# Fitting a minibinder to the loops of SurE

The binder covers a surface made mostly of loops on the 5'-nucleotidase SurE from Verrucomicrobiota. One loop mixes nonpolar and charged side chains, another carries adjacent prolines, and a few helical residues complete the site.

Target sequence: MRVLLTNDDGIHAPGLRALEEAVWQLGWQPVVVAPAHEQSQCGHRVTTHQPLKVESHDANRHAVHGTPADCVRLALFALDVQPDLVLSGINAGGNMGQDLVISGTVAAAREAAYHGVRSLSLSHYLIRDLHVDWSRASSWIAELLRETLAQEQPPRTYWNINLPHLPPGTDSLPPRIRCQPAHSPLNVAYTPGEHGYAYSASYASRPRDPGSDVEACFSGNIAVSLLHV

Starting binder: HSRKFFEVAEQLIEYAYAQFGKEVKEMDFDDEKDMELLREFAKKSAETYIKYTTSEETKKEIEENFDEFVDEMVKEIAEQNR

Here is the predicted structure of the unmutated complex.
């Protein structure tokens, strides 16, 4: 199985390395086409008015000076990757509820699904200053990929999965909760300052809509959502 | 206490829910035995955070104020679930 790997944290991010390790564990063939630099909160932005610079490290690893969606477009239509599956992540941070609109991680999976390629966006929720066990995350993702790809998937859909931040040493695969993205508005706040208005809302304060991805993930479960383009 | 102290306590509430949320949902917050159990959950979560945090500043603040930190977690969990 040929698998395209991308993210929005950049080609050197530890979450992308953990994703690549999971793909190797499954005996699949990864090809990395990822942003050269972090592309946080870029939404589904694409570049059409200027050339995209590509730095190829080898035949299976390409750094792109563009967005995660640009990486998917280049892989499908210029770099001849011909993937059977597109994986975006593992993002260092959750992508739940309204994050879906602004996440470059999710946008890459959505772009692939739009072009008829099976895809998943994969994120790891972060508790502030707590060590992240990327080896465990890699093992969990390998199991999740087997389980998820065994299911039938409608055309023009993609999976969005959020891993909970559990204590190190908790190696068991958490319960998977099939759920919907949270719908309640985010608690948006700004603080005035000398140079304008600084964003001051807390990620953790977002509403835990009953039955949502936020409720599932914040309760220590793996949140699994099937999304339409 | 600092704003950071309370922000970390709020995040550790989620950590406690990730470990013990099923038990917390079933608690009676007016029952002394259940409140003692809740305090044990909060304590275990705080101890795990201290062991694995990447922030020496936060670790030191929690360690120096451990009982107060745990009591704040318990207070917030009880308030959120009343």
């Amino acid at each position: 199985m040929r698998v395209l790997l991308t993210n929005d944290d950049g080609i050197h991010a530890p979450g992308l390395r953990a994703l690549e390790e999971a793909v190797w564990q499954l005996g699949w063939q990864p090809v990395v086409v990822a942003p050269a630099h972090e592309q946080s909160q870029c939404g589904h932005r694409v570049t059409t008015h200027q050339p995209l610079k590509v730095e190829s490290h080898d035949a299976n690893r390409h750094a792109v000076h563009g967005t995660p969606a640009d990486c998917v477009r280049l892989a499908l239509f210029a770099l001849d990757v011909q993937p059977d599956l597109v994986l975006s992540g593992i993002n260092a941070g959750g992508n739940m509820g309204q994050d879906l609109v602004i996440s470059g991680t999710v946008a890459a999976a959505r772009e692939a699904a739009y072009h008829g390629v099976r895809s998943l966006s994969l994120s790891h929720y972060l508790i502030r200053d707590l060590h992240v066990d990327w080896s465990r995350a890699s093992s969990w993702i390998a199991e999740l990929l087997r389980e998820t790809l065994a299911q039938e998937q409608p055309p023009r859909t993609y999976w969005n999965i959020n891993l909970p931040h559990l204590p190190p040493g908790t190696d068991s695969l958490p319960p998977r909760i099939r759920c919907q993205p949270a719908h309640s508005p985010l608690n948006v706040a700004y603080t005035p300052g000398e140079h304008g208005y600084a964003y001051s809302a807390s990620y953790a304060s977002r509403p835990r809509d009953p039955g949502s991805d936020v409720e599932a993930c914040f309760s220590g479960n793996i949140a699994v959502s099937l999304l339409h383009v | 206490h600092s704003r950071k102290f309370f922000e970390v306590a709020e995040q550790l509430i989620e950590y406690a829910y990730a470990q013990f949320g099923k038990e917390v949902k079933e608690m009676d917050f007016d029952d002394e035995k259940d409140m003692e159990l809740l305090r044990e959950f909060a304590k275990k979560s705080a101890e795990t955070y201290i062991k694995y945090t990447t922030s020496e500043e936060t670790k030191k603040e929690i360690e120096e104020n451990f009982d107060e930190f745990v009591d704040e977690m318990v207070k917030e969990i009880a308030e959120q679930n009343r």

All structures and binding effects described here are inferred by computation, not observed in experiments.

The helical binder has 82 residues, so any residue numbered above 100 belongs to the target. Each round applies one or two swaps to the reference, the best design so far.

## Round 1

Problem: What follows when Gln11Tyr and Glu14Trp put two aromatic side chains on helix 1?

Solution: Predicted binding is about the same, so the reference stays. Tyr11 trades glutamine's contacts with target Arg128 for packing against Tyr125. Trp14 rests against Arg208, giving up glutamate's salt bridge to it and hydrogen bond to Tyr125. New packing may offset the lost polar bonds.

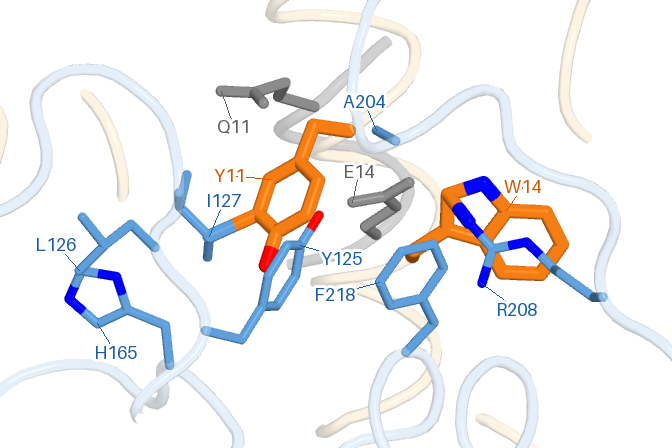
Gln11Tyr and Glu14Trp near target Tyr125, Ile127 and Arg208, with old side chains gray, new ones orange and target residues blue. These views use one predicted model apiece and draw its polar contacts as dashes; the text goes by what most predictions agree on, which may be fewer bonds.

## Round 2

Problem: How does Tyr17Glu, an acid replacing a ring on helix 1, fare?

Solution: The variant is predicted to bind more weakly and is dropped. Tyr17 only grazes target Arg208, Phe218 and Ser219, and the variant cannot be placed reliably, so contacts leave the loss unexplained.

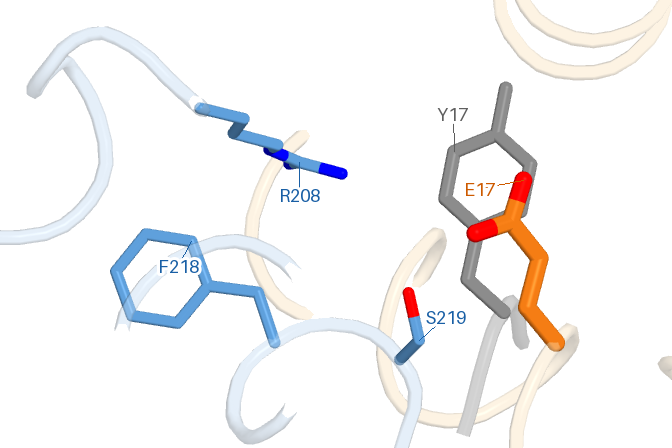
Tyr17Glu beside target Arg208, Phe218 and Ser219.

## Round 3

Problem: What does Thr53Arg do in the loop after helix 2?

Solution: It is predicted to make the design bind more weakly, so threonine stays. Thr53 hydrogen-bonds to the backbone of target Asp129, whereas the arginine variant has no dependable modelled position. A short polar side chain may suit this close approach.

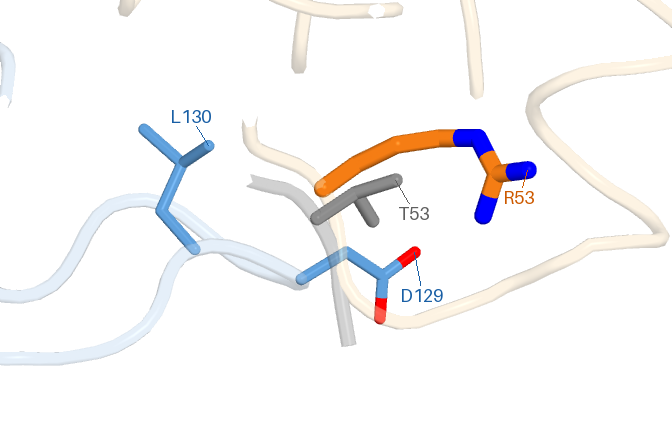
Thr53Arg beside target Asp129 and Leu130.

## Round 4

Problem: What comes of pairing Glu7Gln on helix 1 with Thr48Ile on helix 2?

Solution: Computed binding hardly changes, and neither swap is kept. Gln7 gains a hydrogen bond to target Ser202, while Ile48 meets Pro167 as threonine does. The binder also shifts, separating Glu14 from its partner Tyr125 and Tyr15 from Ile127 and Leu130. Gains and losses may cancel.

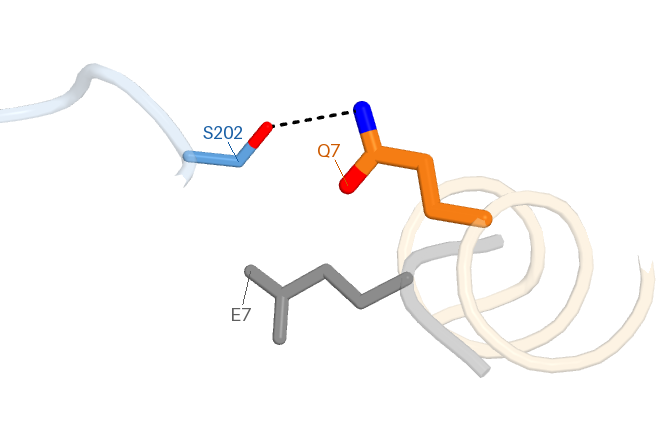
Glu7Gln near target Ser202, with the old binder overlaid on the new pose.

## Round 5

Problem: How does helix 1 take to Glu7Pro?

Solution: The design is predicted to bind far more tightly and becomes the reference. Glu7 only brushes target Arg128, and Pro7 makes no lasting target contact. Proline restricts the backbone and often disturbs helices, but the contacts do not explain this gain.

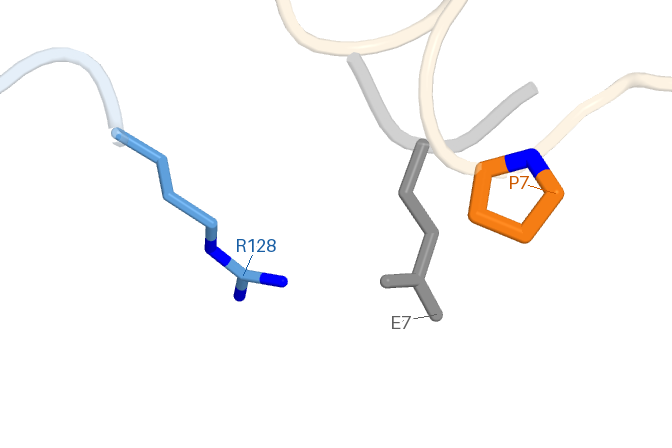
Glu7Pro near target Arg128.

## Round 6

Problem: What happens when Tyr15Leu puts a smaller, nonpolar side chain on helix 1?

Solution: This variant is predicted to bind far more tightly and is carried forward. Leu15 keeps tyrosine's packing against target Ile127 and Pro167 but loses Leu130. Elsewhere, Gln11 gains packing with Ile127, Glu14 with Tyr125, and Tyr52 with Pro167. Leucine may let its neighbours settle closer.

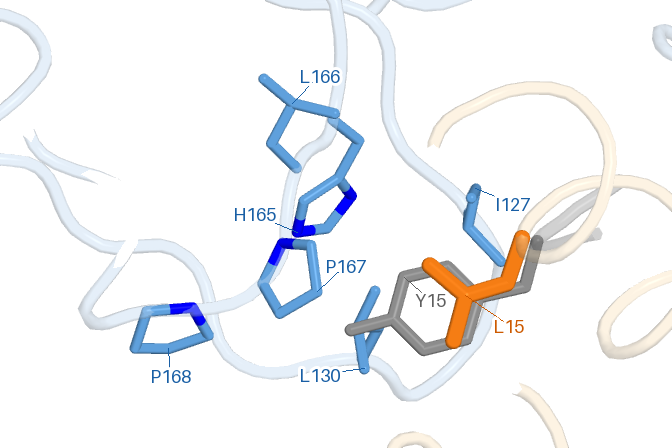
Tyr15Leu among target Ile127, Leu130 and Pro167.

## Round 7

Problem: How does the binder's loop respond to Thr53Leu?

Solution: The design is predicted to bind far more weakly, and the reference stands. Leucine lacks the hydroxyl that bonds to the backbone of target Asp129, and no reliable complex emerges. Together with the arginine result, this suggests that the bond or threonine's compact shape matters.

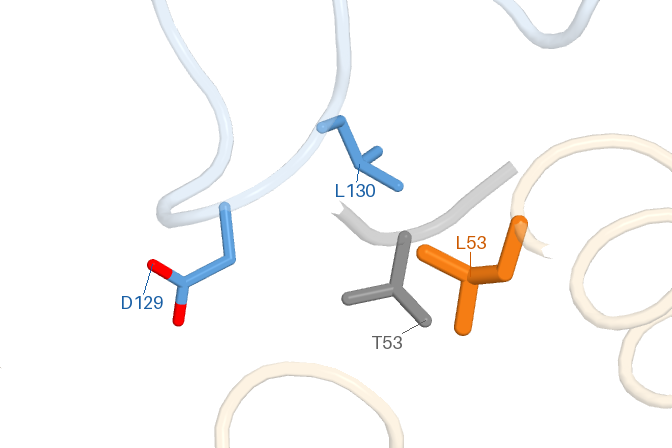
Thr53Leu beside target Asp129 and Leu130.

## Round 8

Problem: What does the added bulk of Gln19Trp do on helix 1?

Solution: Weaker binding is predicted, so glutamine stays. Both side chains lie against target Pro167. Binder Tyr49 picks up Asp129, but the packing gained in round 6 disappears, perhaps because the large ring keeps the binder from settling.

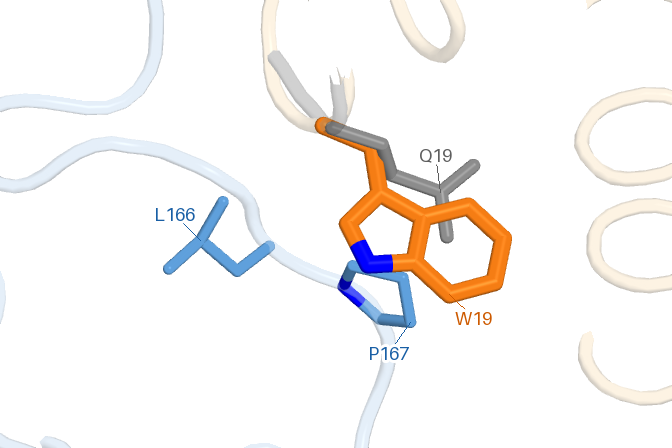
Gln19Trp beside target Leu166 and Pro167.

## Round 9

Problem: What is the effect of Tyr17Trp on helix 1 with Tyr52Pro on helix 2?

Solution: The variant is predicted to bind far more weakly and is set aside. Its placement is uncertain. In the reference, Tyr17 meets target Arg208, while Tyr52 covers Pro167 and Pro168 and bonds backbone to backbone with His131. Proline lacks both an aromatic ring and a backbone NH, a plausible cause, though either swap could contribute.

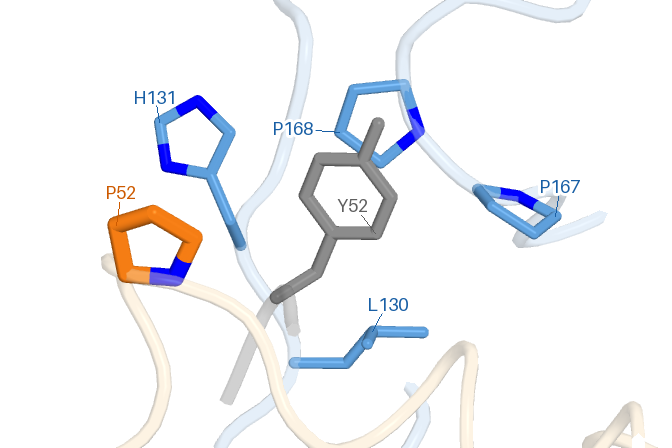
Tyr52Pro near target His131, Pro167 and Pro168, with the variant overlaid on the earlier pose.

## Round 10

Problem: How do Leu15Val and Tyr52Arg work together across the first two helices?

Solution: Far weaker binding is predicted, and both are dropped. No trustworthy arrangement emerges. Valine may fall short of leucine's reach to target Ile127, and arginine may cover the target prolines less well than tyrosine, but the effects cannot be separated.

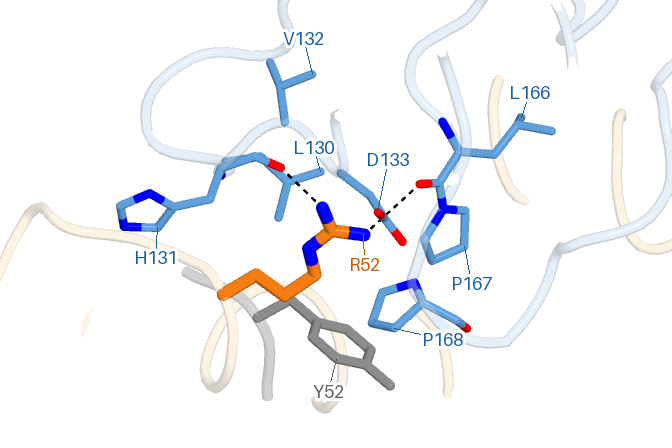
Tyr52Arg near target Leu130, His131, Pro167 and Pro168.

## Round 11

Problem: What if Gln11Tyr comes with Glu14Val on helix 1?

Solution: The design is predicted to bind more weakly, leaving the reference in place. Tyr11 hydrogen-bonds to target Arg128 but loses Ile127. Val14 still touches Tyr125 and Ile127, without glutamate's hydrogen bond to Tyr125 or contact with Ala204. Losses at either position could be responsible.

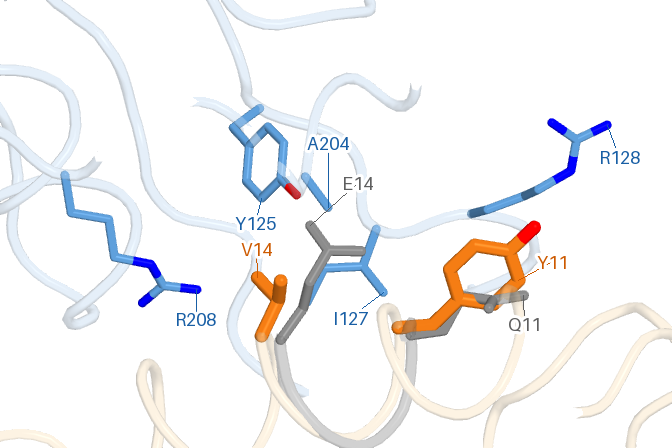
Gln11Tyr and Glu14Val near target Tyr125, Ile127, Arg128 and Ala204.

## Round 12

Problem: Does the negative charge of Gln80Glu on helix 3 matter?

Solution: Predicted binding is essentially unchanged, and the swap is not kept. Neither residue stays in contact with the target, which probably explains the indifference.

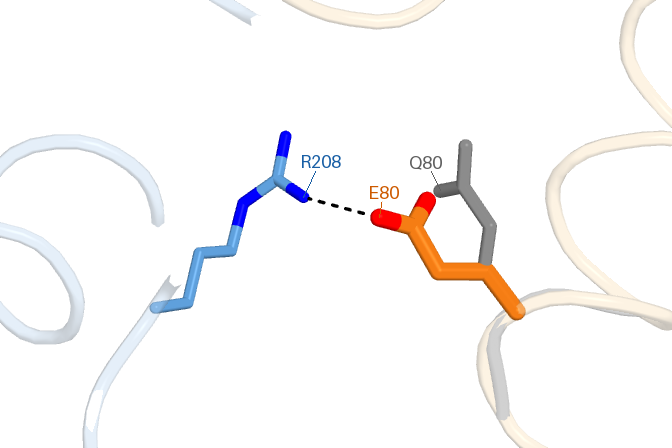
Gln80Glu shown with target Arg208.

## Round 13

Problem: What results from enlarging two helix 1 residues with Gln11Tyr and Ala18Leu?

Solution: The variant is predicted to bind far more weakly and is discarded. Where alanine skims the surface, Leu18 presses against target Tyr125, Ile127, His165 and Phe218 and bonds to the Phe218 backbone. However, Tyr11 loses Ile127, and Glu14 loses its packing with Tyr125. Crowding is possible, though neither swap is tested alone.

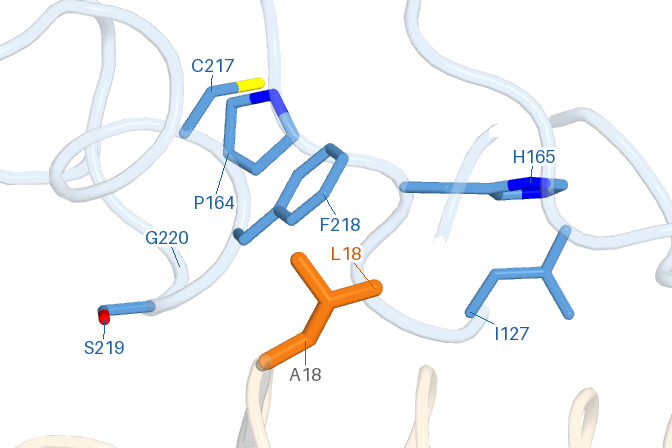
Ala18Leu among target Ile127, His165 and Phe218.

## Round 14

Problem: How does Tyr49Asn, a small amide on helix 2, perform?

Solution: It is predicted to leave the design binding far more weakly, so tyrosine remains. Tyr49 lies against target Leu130 and hydrogen-bonds to the Arg128 backbone. Asparagine may be too short for either role, although the variant cannot be positioned with confidence.

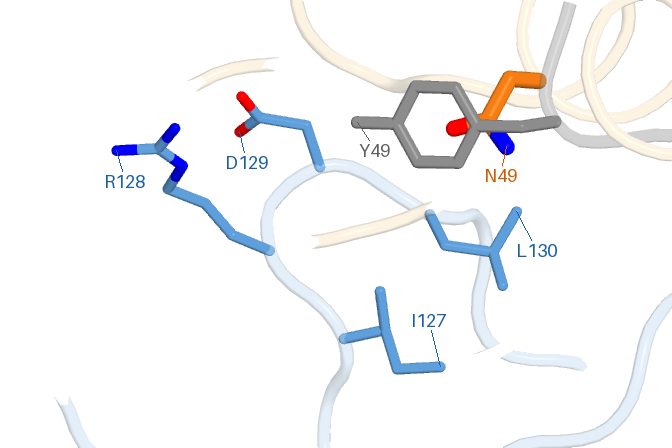
Tyr49Asn beside target Ile127, Arg128, Asp129 and Leu130.

## Round 15

Problem: What does removing a helix 1 charge with Lys25Leu do?

Solution: Modelled binding stays about level, and lysine is retained. A glancing contact with target Glu215 gives way to one with Ser219, suggesting a peripheral position.

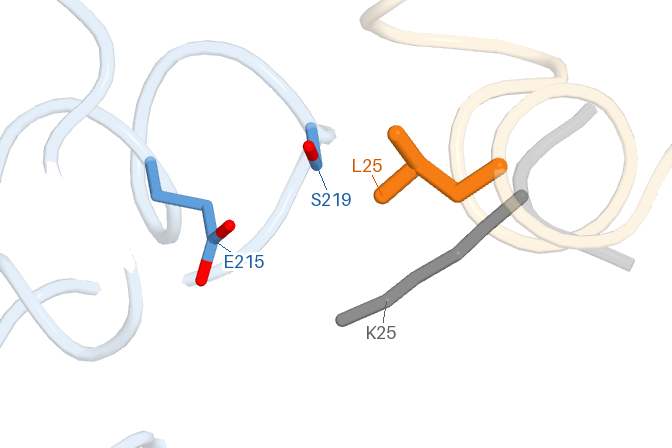
Lys25Leu near target Glu215 and Ser219.

## Round 16

Problem: How does Ala18Val fare by itself on helix 1?

Solution: The variant is predicted to bind about as tightly, so alanine stays. Val18 adds packing with target Ile127, Phe218 and Gly220 and a backbone hydrogen bond to Phe218. Binder Glu14 loses its packing with Tyr125, as in round 13, possibly cancelling the benefit.

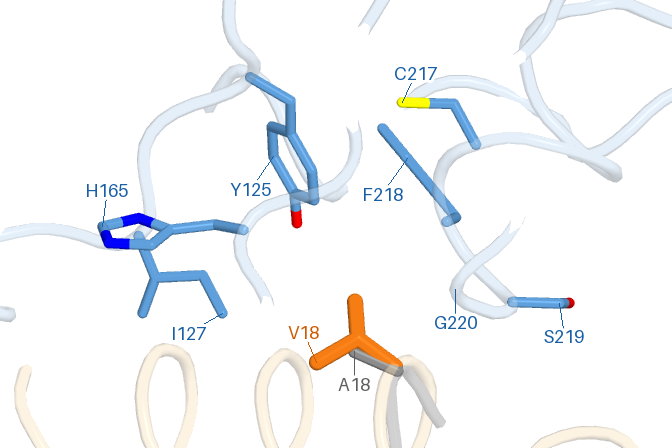
Ala18Val among target Ile127, Phe218 and Gly220.

## Round 17

Problem: What happens when Pro7Glu restores the starting residue and Tyr49Phe removes a hydroxyl from helix 2?

Solution: The design is predicted to bind more tightly, and both swaps are kept. Glu7 again just brushes target Arg128. Phe49 gives up the hydrogen bond to the Arg128 backbone but adds Ile127 and Asp129 to its Leu130 packing. Binder Gln11 now bonds to that backbone and to Asp129 while losing Ile127, and Thr58 also bonds to Asp129. The ring may fit better without its hydroxyl, but neither swap can take sole credit.

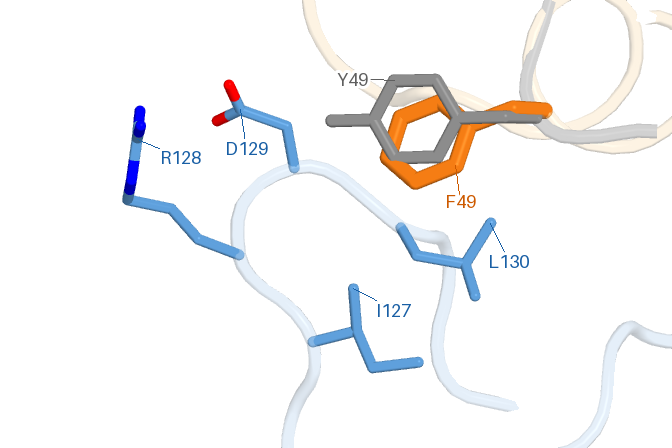
Tyr49Phe beside target Ile127, Arg128, Asp129 and Leu130.

## What this target wants

The best design comes from round 17: HSRKFFEVAEQLIELAYAQFGKEVKEMDFDDEKDMELLREFAKKSAETFIKYTTSEETKKEIEENFDEFVDEMVKEIAEQNR

It differs from the start by Tyr15Leu and Tyr49Phe and is predicted to bind far more tightly, with a confidently modelled interface.

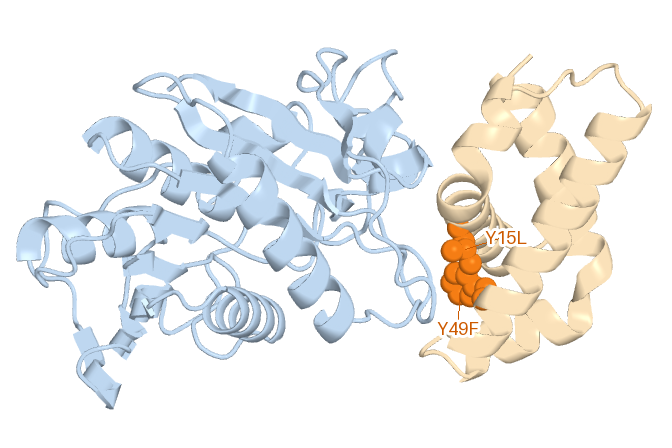
The final complex, with the target pale blue, the binder pale orange, and the Tyr15Leu and Tyr49Phe side chains as orange spheres.

The predictions favor a nonpolar centre: leucine at binder position 15 against target Ile127 and Pro167, and an aromatic ring at 49 against Leu130. They also favor keeping Tyr52 over the target prolines, though that evidence comes from paired swaps.

Around this centre, they favor polar partners for the target loops. Binder Thr53 bonds to the Asp129 backbone, with Thr54 and Thr58 engaging the same residue. Gln11 bonds to Arg128 and Asp129, and Glu14 to Tyr125.

The predictions argue against arginine or leucine at 53, asparagine at 49, glutamate at 17 and tryptophan at 19. Extra bulk at 18 and the peripheral swaps at 25 and 80 bring no predicted gain. On this surface, a side chain is best judged by its neighbours' contacts as well as its own.